The target was a DUF6883 domain-containing protein from Methylobacteriaceae.

Target sequence: MSLDDQPTSWLIDQDKITKYLLNLTHRSGGPKPRFFLAFGFAIERPQILAHALASHPILNPPGRERTMPLGYPRLVFEGPLETPDGRAPQIRTVWQCEHPTEARFLTAVPLTR

Starting antibody Fv, numbered sequentially along each chain: VH: QVQLQESGPGLVKPSETLSLTCTVSGFSKELKDFHWVRQAPGKGLEWLGVIRLFYRTYYNTPFTSRLTISVDTSKNQFSLKLSSVTAADTAVYYCARAFLFVIDHWGQGTLVTVSS VL: EIVLTQSPDFQSVTPKEKVTITCRASQSVYRRLHWYQQKPDQSPKLLIKHASTLESGIPSRFSGSGSGTDFTLTINSLEAEDAATYYCQQSLRFPATFGQGTKLEIK

Here is the predicted structure of the unmutated complex.
């Protein structure tokens, strides 16, 4: 993927929001549900977090490409996440580029310090 | 059908505050950005600013000290206030809606003249 | 701030001719470049998003190409109703910026 061909579509599976990032009972989620809920996101309105995550790469260009030897390339963005409470914490979002114009959300990681 | 409609005074005196309201109908505003763009007579389009989800605003650099964009979600309205206007602020003012930063709907525009 | 420079500023064209308008960005905007049409006394209308994706309801004679810094809007067979001013706009960074516009008129 060339730098001039970065995705224009940012796709997020709803299960990533409802069953993982906002699910306090998810074993593999670690501190993530507590983090996003603390900044004002809610499981009852998952589309709000989805929209904030889809906005994150657009607000924090240019990102960096990470080559995956046996898989699709990834794009990584770091910067403030827009949040309902306005605190806009720093996060990393990671996207998989399965198509020249589309990237699929993989994960979001709160950044310490 | 999506509609945006600008309203407000067409004449404003120099040094006063220009105040406009945009009324939004025909779609959910929860996941949309609302922009103000202006066009001086015979000139090109000038982006003024946007209010995003959670009321976060971004303003074009020359306007950061004079411009306020706000929203009243209960009335499906967002507004523009531009303080300390001069004749250079005479323009047609457009409100507009965007999804993920692509403006796809525009109001009809309203001419505001700054004149003593 | 990302500056967009359109060329030409003005073009007088005969109906049925092919028209090409260019937009050059001062730095890469990837494909986050959009084209708008503004007919006299009307609001702008989205024609093409993300450099090359035609907006629903826009005639197929309009097309867009490019990525990075150099972009082209093409009207393959000009119609009389295409007399308008055309603007490119980038959505990579705030502040959003428009090109200075290209006015097309019919000979």
């Amino acid at each position: 993927m060339s730098l001039d061909d970065q995705p224009t579509s940012w796709l997020i599976d709803q299960d990533k929001i409802t069953k993982y990032l906002l699910n306090l009972t998810h074993r593999s989620g670690g501190p993530k549900p507590r983090f996003f809920l603390a900044f004002g996101f809610a499981i009852e309105r998952p589309q709000i977090l989805a929209h904030a995550l889809a906005s994150h790469p657009i607000l924090n260009p240019p990102g960096r490409e990470r080559t995956m030897p046996l898989g699709y390339p990834r794009l990584v963005f770091e910067g403030p996440l827009e949040t309902p409470d306005g605190r806009a914490p720093q996060i990393r979002t990671v996207w998989q580029c399965e198509h020249p114009t589309e990237a699929r959300f993989l994960t979001a990681v709160p950044l310490t310090r | 059908q999506v509609q945006l409609q600008e309203s407000g005074p067409g004449l404003v005196k120099p040094s006063e505050t220009l105040s406009l309201t945009c009324t939004v109908s025909g779609f959910s505003k929860e996941l949309k950005d609302f922009h103000w763009v202006r066009q001086a007579p015979g000139k090109g389009l000038e982006w003024l600013g946007v209010i995003r989800l959670f009321y976060r605003t971004y303003y074009n650099t020359p306007f950061t000290s004079r411009l306020t964009i706000s929203v009243d979600t209960s009335k499906n309205q967002f507004s523009l206030k531009l303080s300390s206007v001069t004749a250079a602020d005479t323009a047609v003012y457009y409100c507009a809606r965007a999804f993920l930063f692509v403006i796809d709907h525009w109001g009809q525009g309203t001419l505001v003249t700054v004149s003593s | 701030e990302i500056v967009l420079t359109q060329s030409p500023d003005f073009q007088s064209v005969t109906p049925k001719e092919k028209v090409t308008i260019t937009c050059r960005a001062s730095q890469s905007v990837y494909r986050r470049l959009h084209w708008y049409q503004q007919k006299p006394d009307q609001s702008p209308k989205l024609l093409i998003k993300h450099a090359s994706t035609l907006e629903s309801g826009i005639p197929s004679r309009f097309s867009g190409s490019g990525s990075g810094t150099d972009f082209t809007l093409t009207i393959n067979s000009l119609e009389a109703e295409d007399a308008a001013t055309y603007y490119c706009q980038q959505s990579l960074r705030f502040p959003a910026t428009f090109g200075q516009g290209t006015k097309l008129e019919i000979k």

All structures and binding effects described here were predicted by computation, not measured in a laboratory.

## Step 1: VH F101W

The starting design served as the first reference. Its VH F101, in CDR-H3, lay against target helix residues S55, I58 and L59, and was replaced by tryptophan. The predicted binding outlook was strongly negative. The variant could not be placed reliably on the target, perhaps because the larger ring did not fit against the helix.

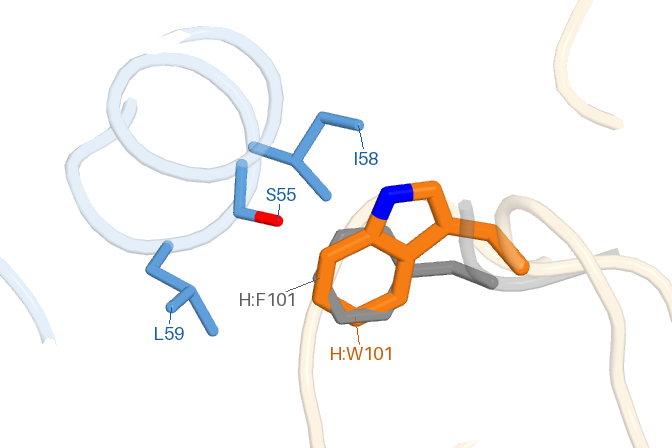
VH F101W beside target S55, I58 and L59, with the old side chain in gray, the new one in orange and target residues in blue. In every panel, a dashed line is a polar contact in that particular model; the discussion ignores those that don't recur across predictions.

## Step 2: VL R32Y

Tyrosine replaced VL R32, a CDR-L1 residue that rested on target I58. The model indicated impaired binding. The antibody adopted a different pose, in which the tyrosine touched target L59 and E82 and hydrogen-bonded to N60 and the P80 backbone. These contacts apparently did not make up for leaving the original arrangement.

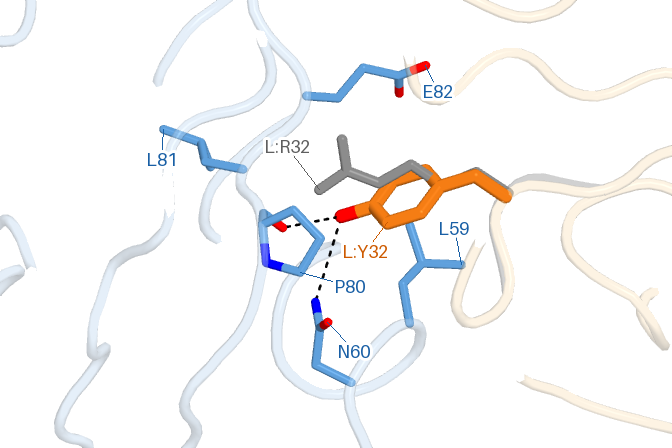
VL R32Y near target L59, N60, P80 and E82, with the old binder superimposed on the new pose.

## Step 3: VL R32K

The same arginine beside target I58 was changed to lysine, preserving its charge. Predicted affinity stood far below that of the reference, and no dependable pose emerged. Together with the tyrosine result, this suggested a need for arginine's reach or its hydrogen-bonding guanidinium group.

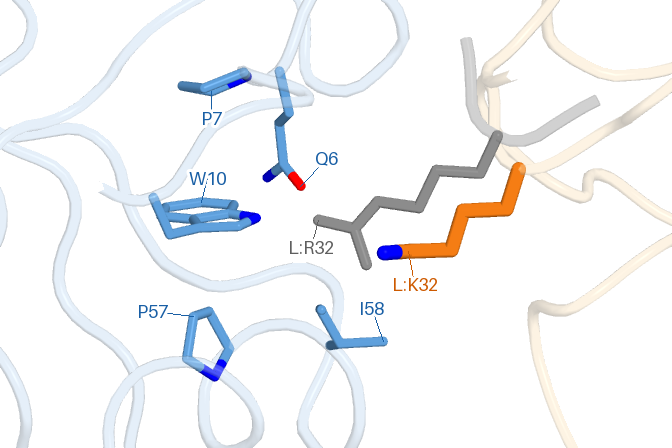
VL R32K with target Q6, P7, W10, P57 and I58.

## Step 4: VL R93M

VL R93 in CDR-L3, which had no persistent target contact, became methionine. In this variant, computed affinity decreased sharply, and the binding mode was uncertain. Direct contacts did not explain the loss.

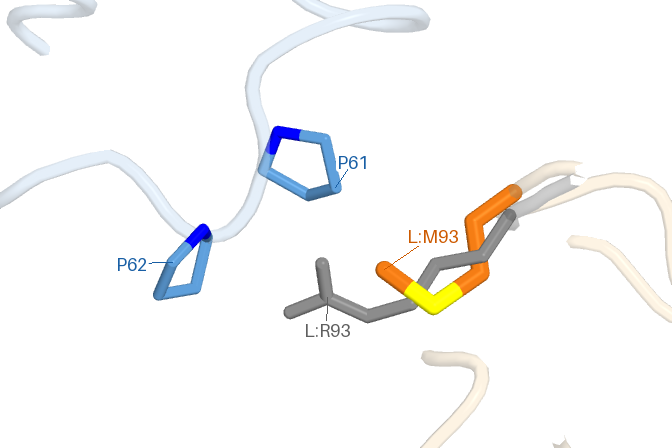
VL R93M near target P61 and P62, with the variant superimposed on the reference pose.

## Step 5: VH R52D

VH R52 in CDR-H2 hydrogen-bonded to target S55 and lay against E82, forming a salt bridge with it. With aspartate in its place, predicted affinity was classed as severely compromised. No reliable complex was obtained, plausibly because the new carboxylate repelled target E82. The starting design remained the reference.

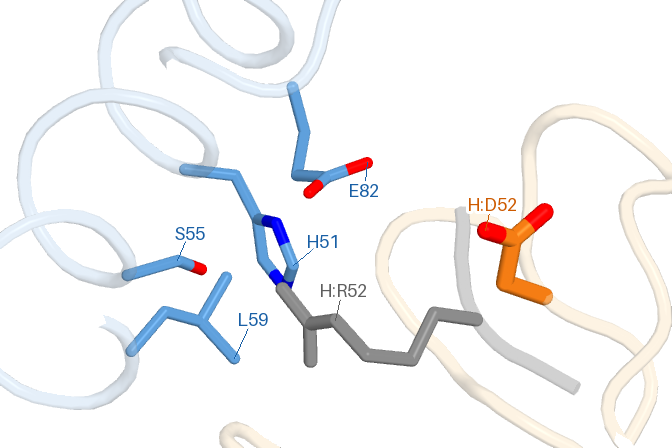
VH R52D with target H51, S55, L59 and E82.

## Step 6: VL A96F

Phenylalanine replaced VL A96, a CDR-L3 residue without a stable target contact. The substitution was predicted to favor complex formation, and the variant became the reference.

The ring made no lasting target contact either. Elsewhere, VL R31 reached target T8, while VH R52 lost its packing against target E82. The benefit may have been indirect, with the ring filling space within the antibody and adjusting its loops.

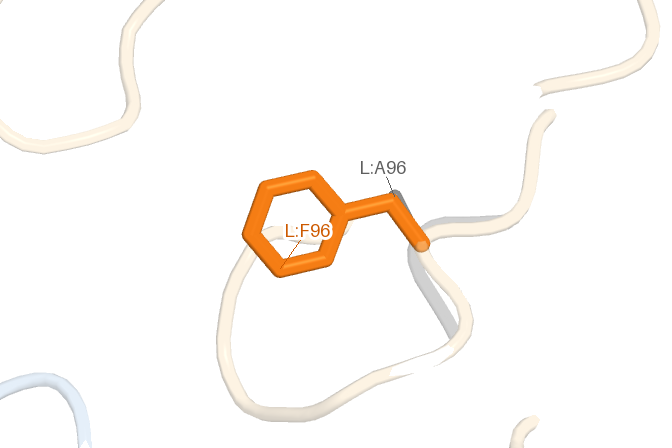
VL A96F, with no target residue close enough to be drawn.

## Step 7: VL H50Q

VL H50 in CDR-L2, which touched target T8, was changed to glutamine. The modelled binding outlook was roughly neutral, and histidine was retained. Glutamine met the same threonine, suggesting that either medium-sized polar side chain could serve.

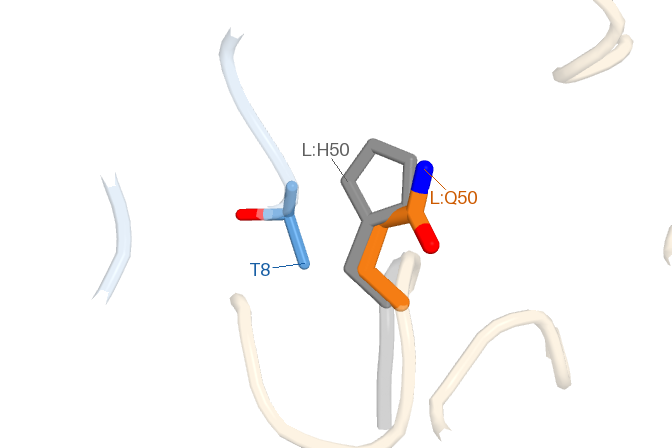
VL H50Q beside target T8.

## Step 8: VH L100S

Serine replaced VH L100, which extended from CDR-H3 over target H51, A54, S55 and I58. The model indicated greatly impaired binding, and leucine was kept.

Serine held no consistent contact, probably being too short and polar to cover this largely nonpolar helical surface. The disturbance also spread: VH Y55 left target T83, VL R31 left target T8, and VL R32 lost a hydrogen bond to the target P57 backbone.

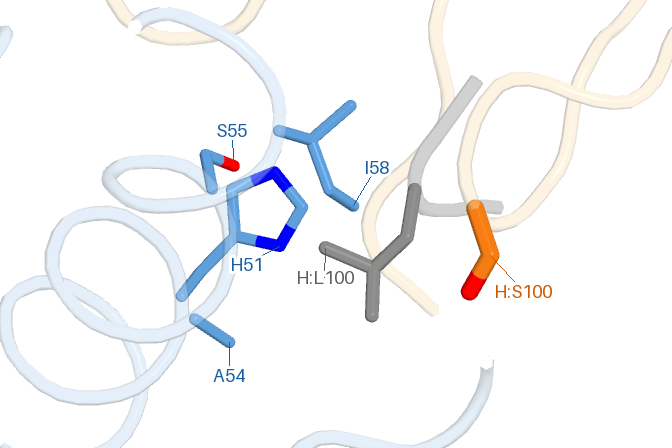
VH L100S with target H51, A54, S55 and I58.

## Step 9: VL L92G

VL L92 in CDR-L3, which sat against target P61, became glycine. Predicted affinity stood far above that of the reference, and the substitution was carried forward with VL A96F.

Glycine only grazed target I58 and P61. However, VL Y30 gained contact with target P61 while leaving L3, and VL R32 formed a hydrogen bond to target Q6. Framework residue VL S67 lost its packing against target D4. Leucine had probably obstructed a better fit of CDR-L1, illustrating that a side chain can touch the target and still be costly.

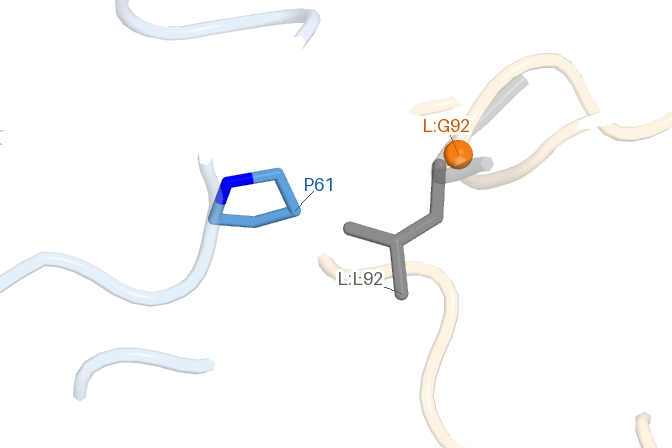
VL L92G beside target P61.

## Step 10: VH R52T

Threonine replaced VH R52, which hydrogen-bonded to target S55 and both packed and formed a salt bridge with E82. Computed affinity increased, and this variant became the reference.

Threonine lay against target E82 and hydrogen-bonded to it. VH L53 now met target H51, VH F54 met target A52, and VH Y58 exchanged its hydrogen bond to target E82 for contact with L59. A short, neutral side chain seemingly let CDR-H2 pack more closely, outweighing the lost salt bridge without the repulsion expected from aspartate.

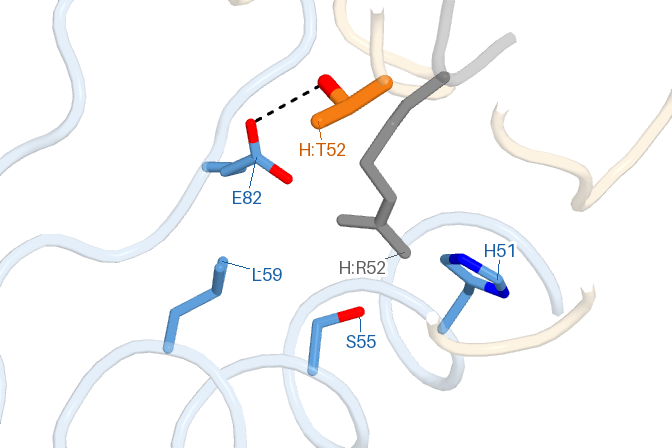
VH R52T with target H51, S55, L59 and E82.

## Step 11: VH F101M

VH F101, now resting on target I58 and L59, was changed to methionine. Predicted affinity was classed as essentially unaltered, so phenylalanine stayed. Methionine kept only the I58 contact, while the VH L31 backbone gained a hydrogen bond to target H51. A flexible hydrophobic chain appeared to fit where bulky tryptophan, tested in the starting design, had not.

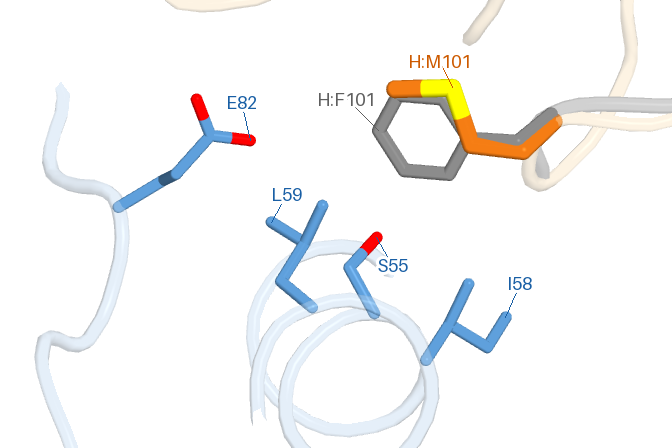
VH F101M with target S55, I58, L59 and E82.

## Step 12: VH L100Y

Tyrosine replaced VH L100 over target H51, A54, S55 and I58. The substitution was predicted to leave complex formation largely unaffected and was not adopted. Tyrosine retained all but the S55 contact, although VH F99 lost contact with target H51. The contrast with serine suggested that sufficient nonpolar surface mattered more than exact shape.

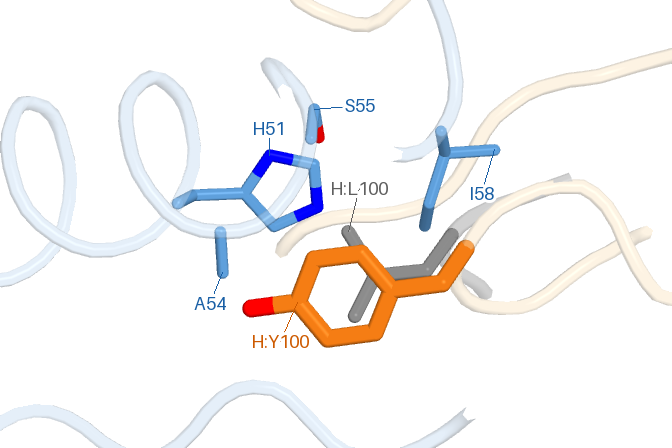
VH L100Y with target H51, A54, S55 and I58.

## Step 13: VH F54L

VH F54 in CDR-H2, nestled among target F41, I48, A52, E82, T83 and P84, became leucine. The predicted binding outlook was about neutral, and the reference was unchanged.

Leucine no longer reached target F41 or A52, and VH F99 left target H51. In possible compensation, VH R56 touched target A88, and hydrogen bonds joined the VH L31 backbone to target H51 and VH Y58 to target E82.

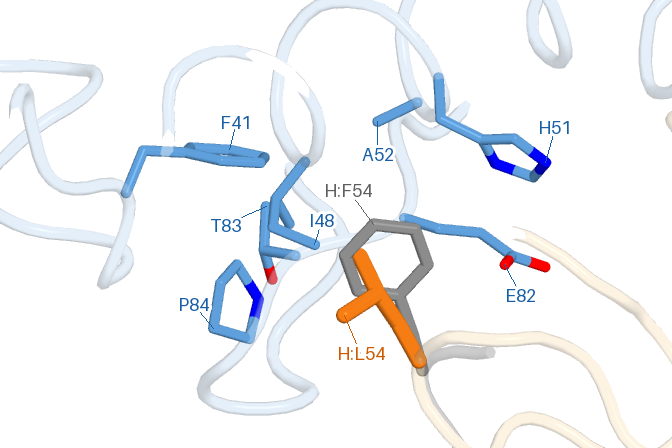
VH F54L among target F41, I48, A52, E82, T83 and P84.

## Step 14: VH T52K

Lysine replaced VH T52, which touched and hydrogen-bonded to target E82. The model indicated strongly impaired binding, and threonine was kept.

Lysine restored arginine's interactions with target S55 and E82, including the salt bridge, and VH Y58 again hydrogen-bonded to E82. Yet VH L53 lost target H51, and VH F54 lost target F41 and A52. This near reversal of step 10 supported the inference that a long, basic side chain here hindered its neighbors' packing.

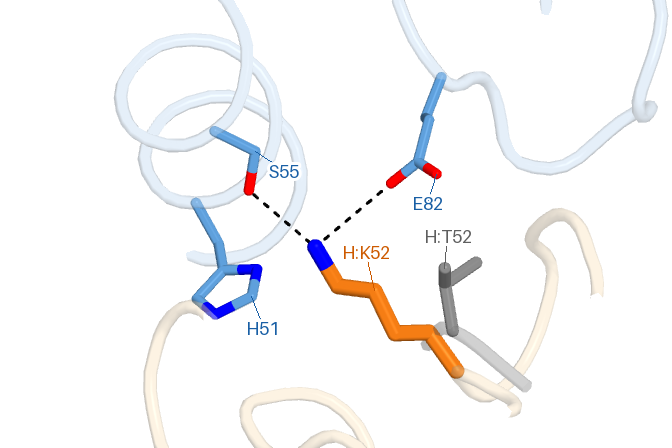
VH T52K with target H51, S55 and E82.

## Step 15: VH R56N

VH R56 in CDR-H2, which leaned on target E82, was changed to asparagine. Predicted affinity stood about level with that of the reference, and arginine remained. Asparagine hydrogen-bonded to E82 instead, an apparently even exchange suggesting that positive charge was dispensable here.

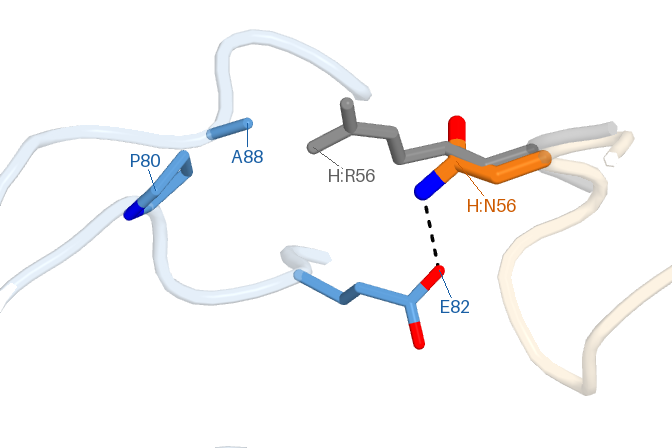
VH R56N with target P80, E82 and A88.

## What the predictions favored

The best design was VH R52T + VL L92G + VL A96F, which had a confidently modelled interface and was predicted to bind far better than the starting antibody.

Final sequences: VH: QVQLQESGPGLVKPSETLSLTCTVSGFSKELKDFHWVRQAPGKGLEWLGVITLFYRTYYNTPFTSRLTISVDTSKNQFSLKLSSVTAADTAVYYCARAFLFVIDHWGQGTLVTVSS VL: EIVLTQSPDFQSVTPKEKVTITCRASQSVYRRLHWYQQKPDQSPKLLIKHASTLESGIPSRFSGSGSGTDFTLTINSLEAEDAATYYCQQSGRFPFTFGQGTKLEIK

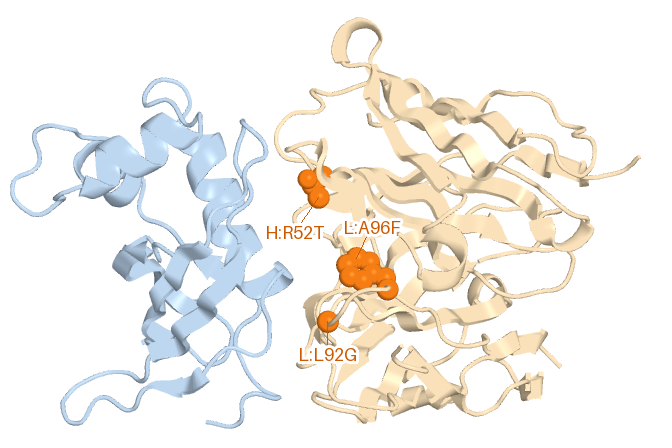
The final complex, with the target in pale blue, the binder in pale orange and side chains that differ from the start as orange spheres.

The predictions favored hydrophobic cover for the target's helical surface from I48 to L59. Leucine or tyrosine served at VH 100, phenylalanine or methionine at VH 101, and phenylalanine or leucine at VH 54, which also reached the target's E82–P84 loop. Beside target E82, short, neutral threonine was preferred at VH 52, whereas VH 56 accepted arginine or asparagine.

In VL, the favored arrangement placed Y30 against target P61 and P62, with VL R32 hydrogen-bonding to target Q6 and the P57 and I58 backbones. Glycine at VL 92 and phenylalanine at VL 96 appeared to help indirectly, and VL 50 tolerated histidine or glutamine.

The predictions argued against tryptophan at VH 101, serine at VH 100, and acidic or long basic residues at VH 52, even where a salt bridge could form. They also disfavored leucine at VL 92, lysine or tyrosine at VL 32, and methionine in place of VL R93, despite that arginine's lack of a persistent target contact.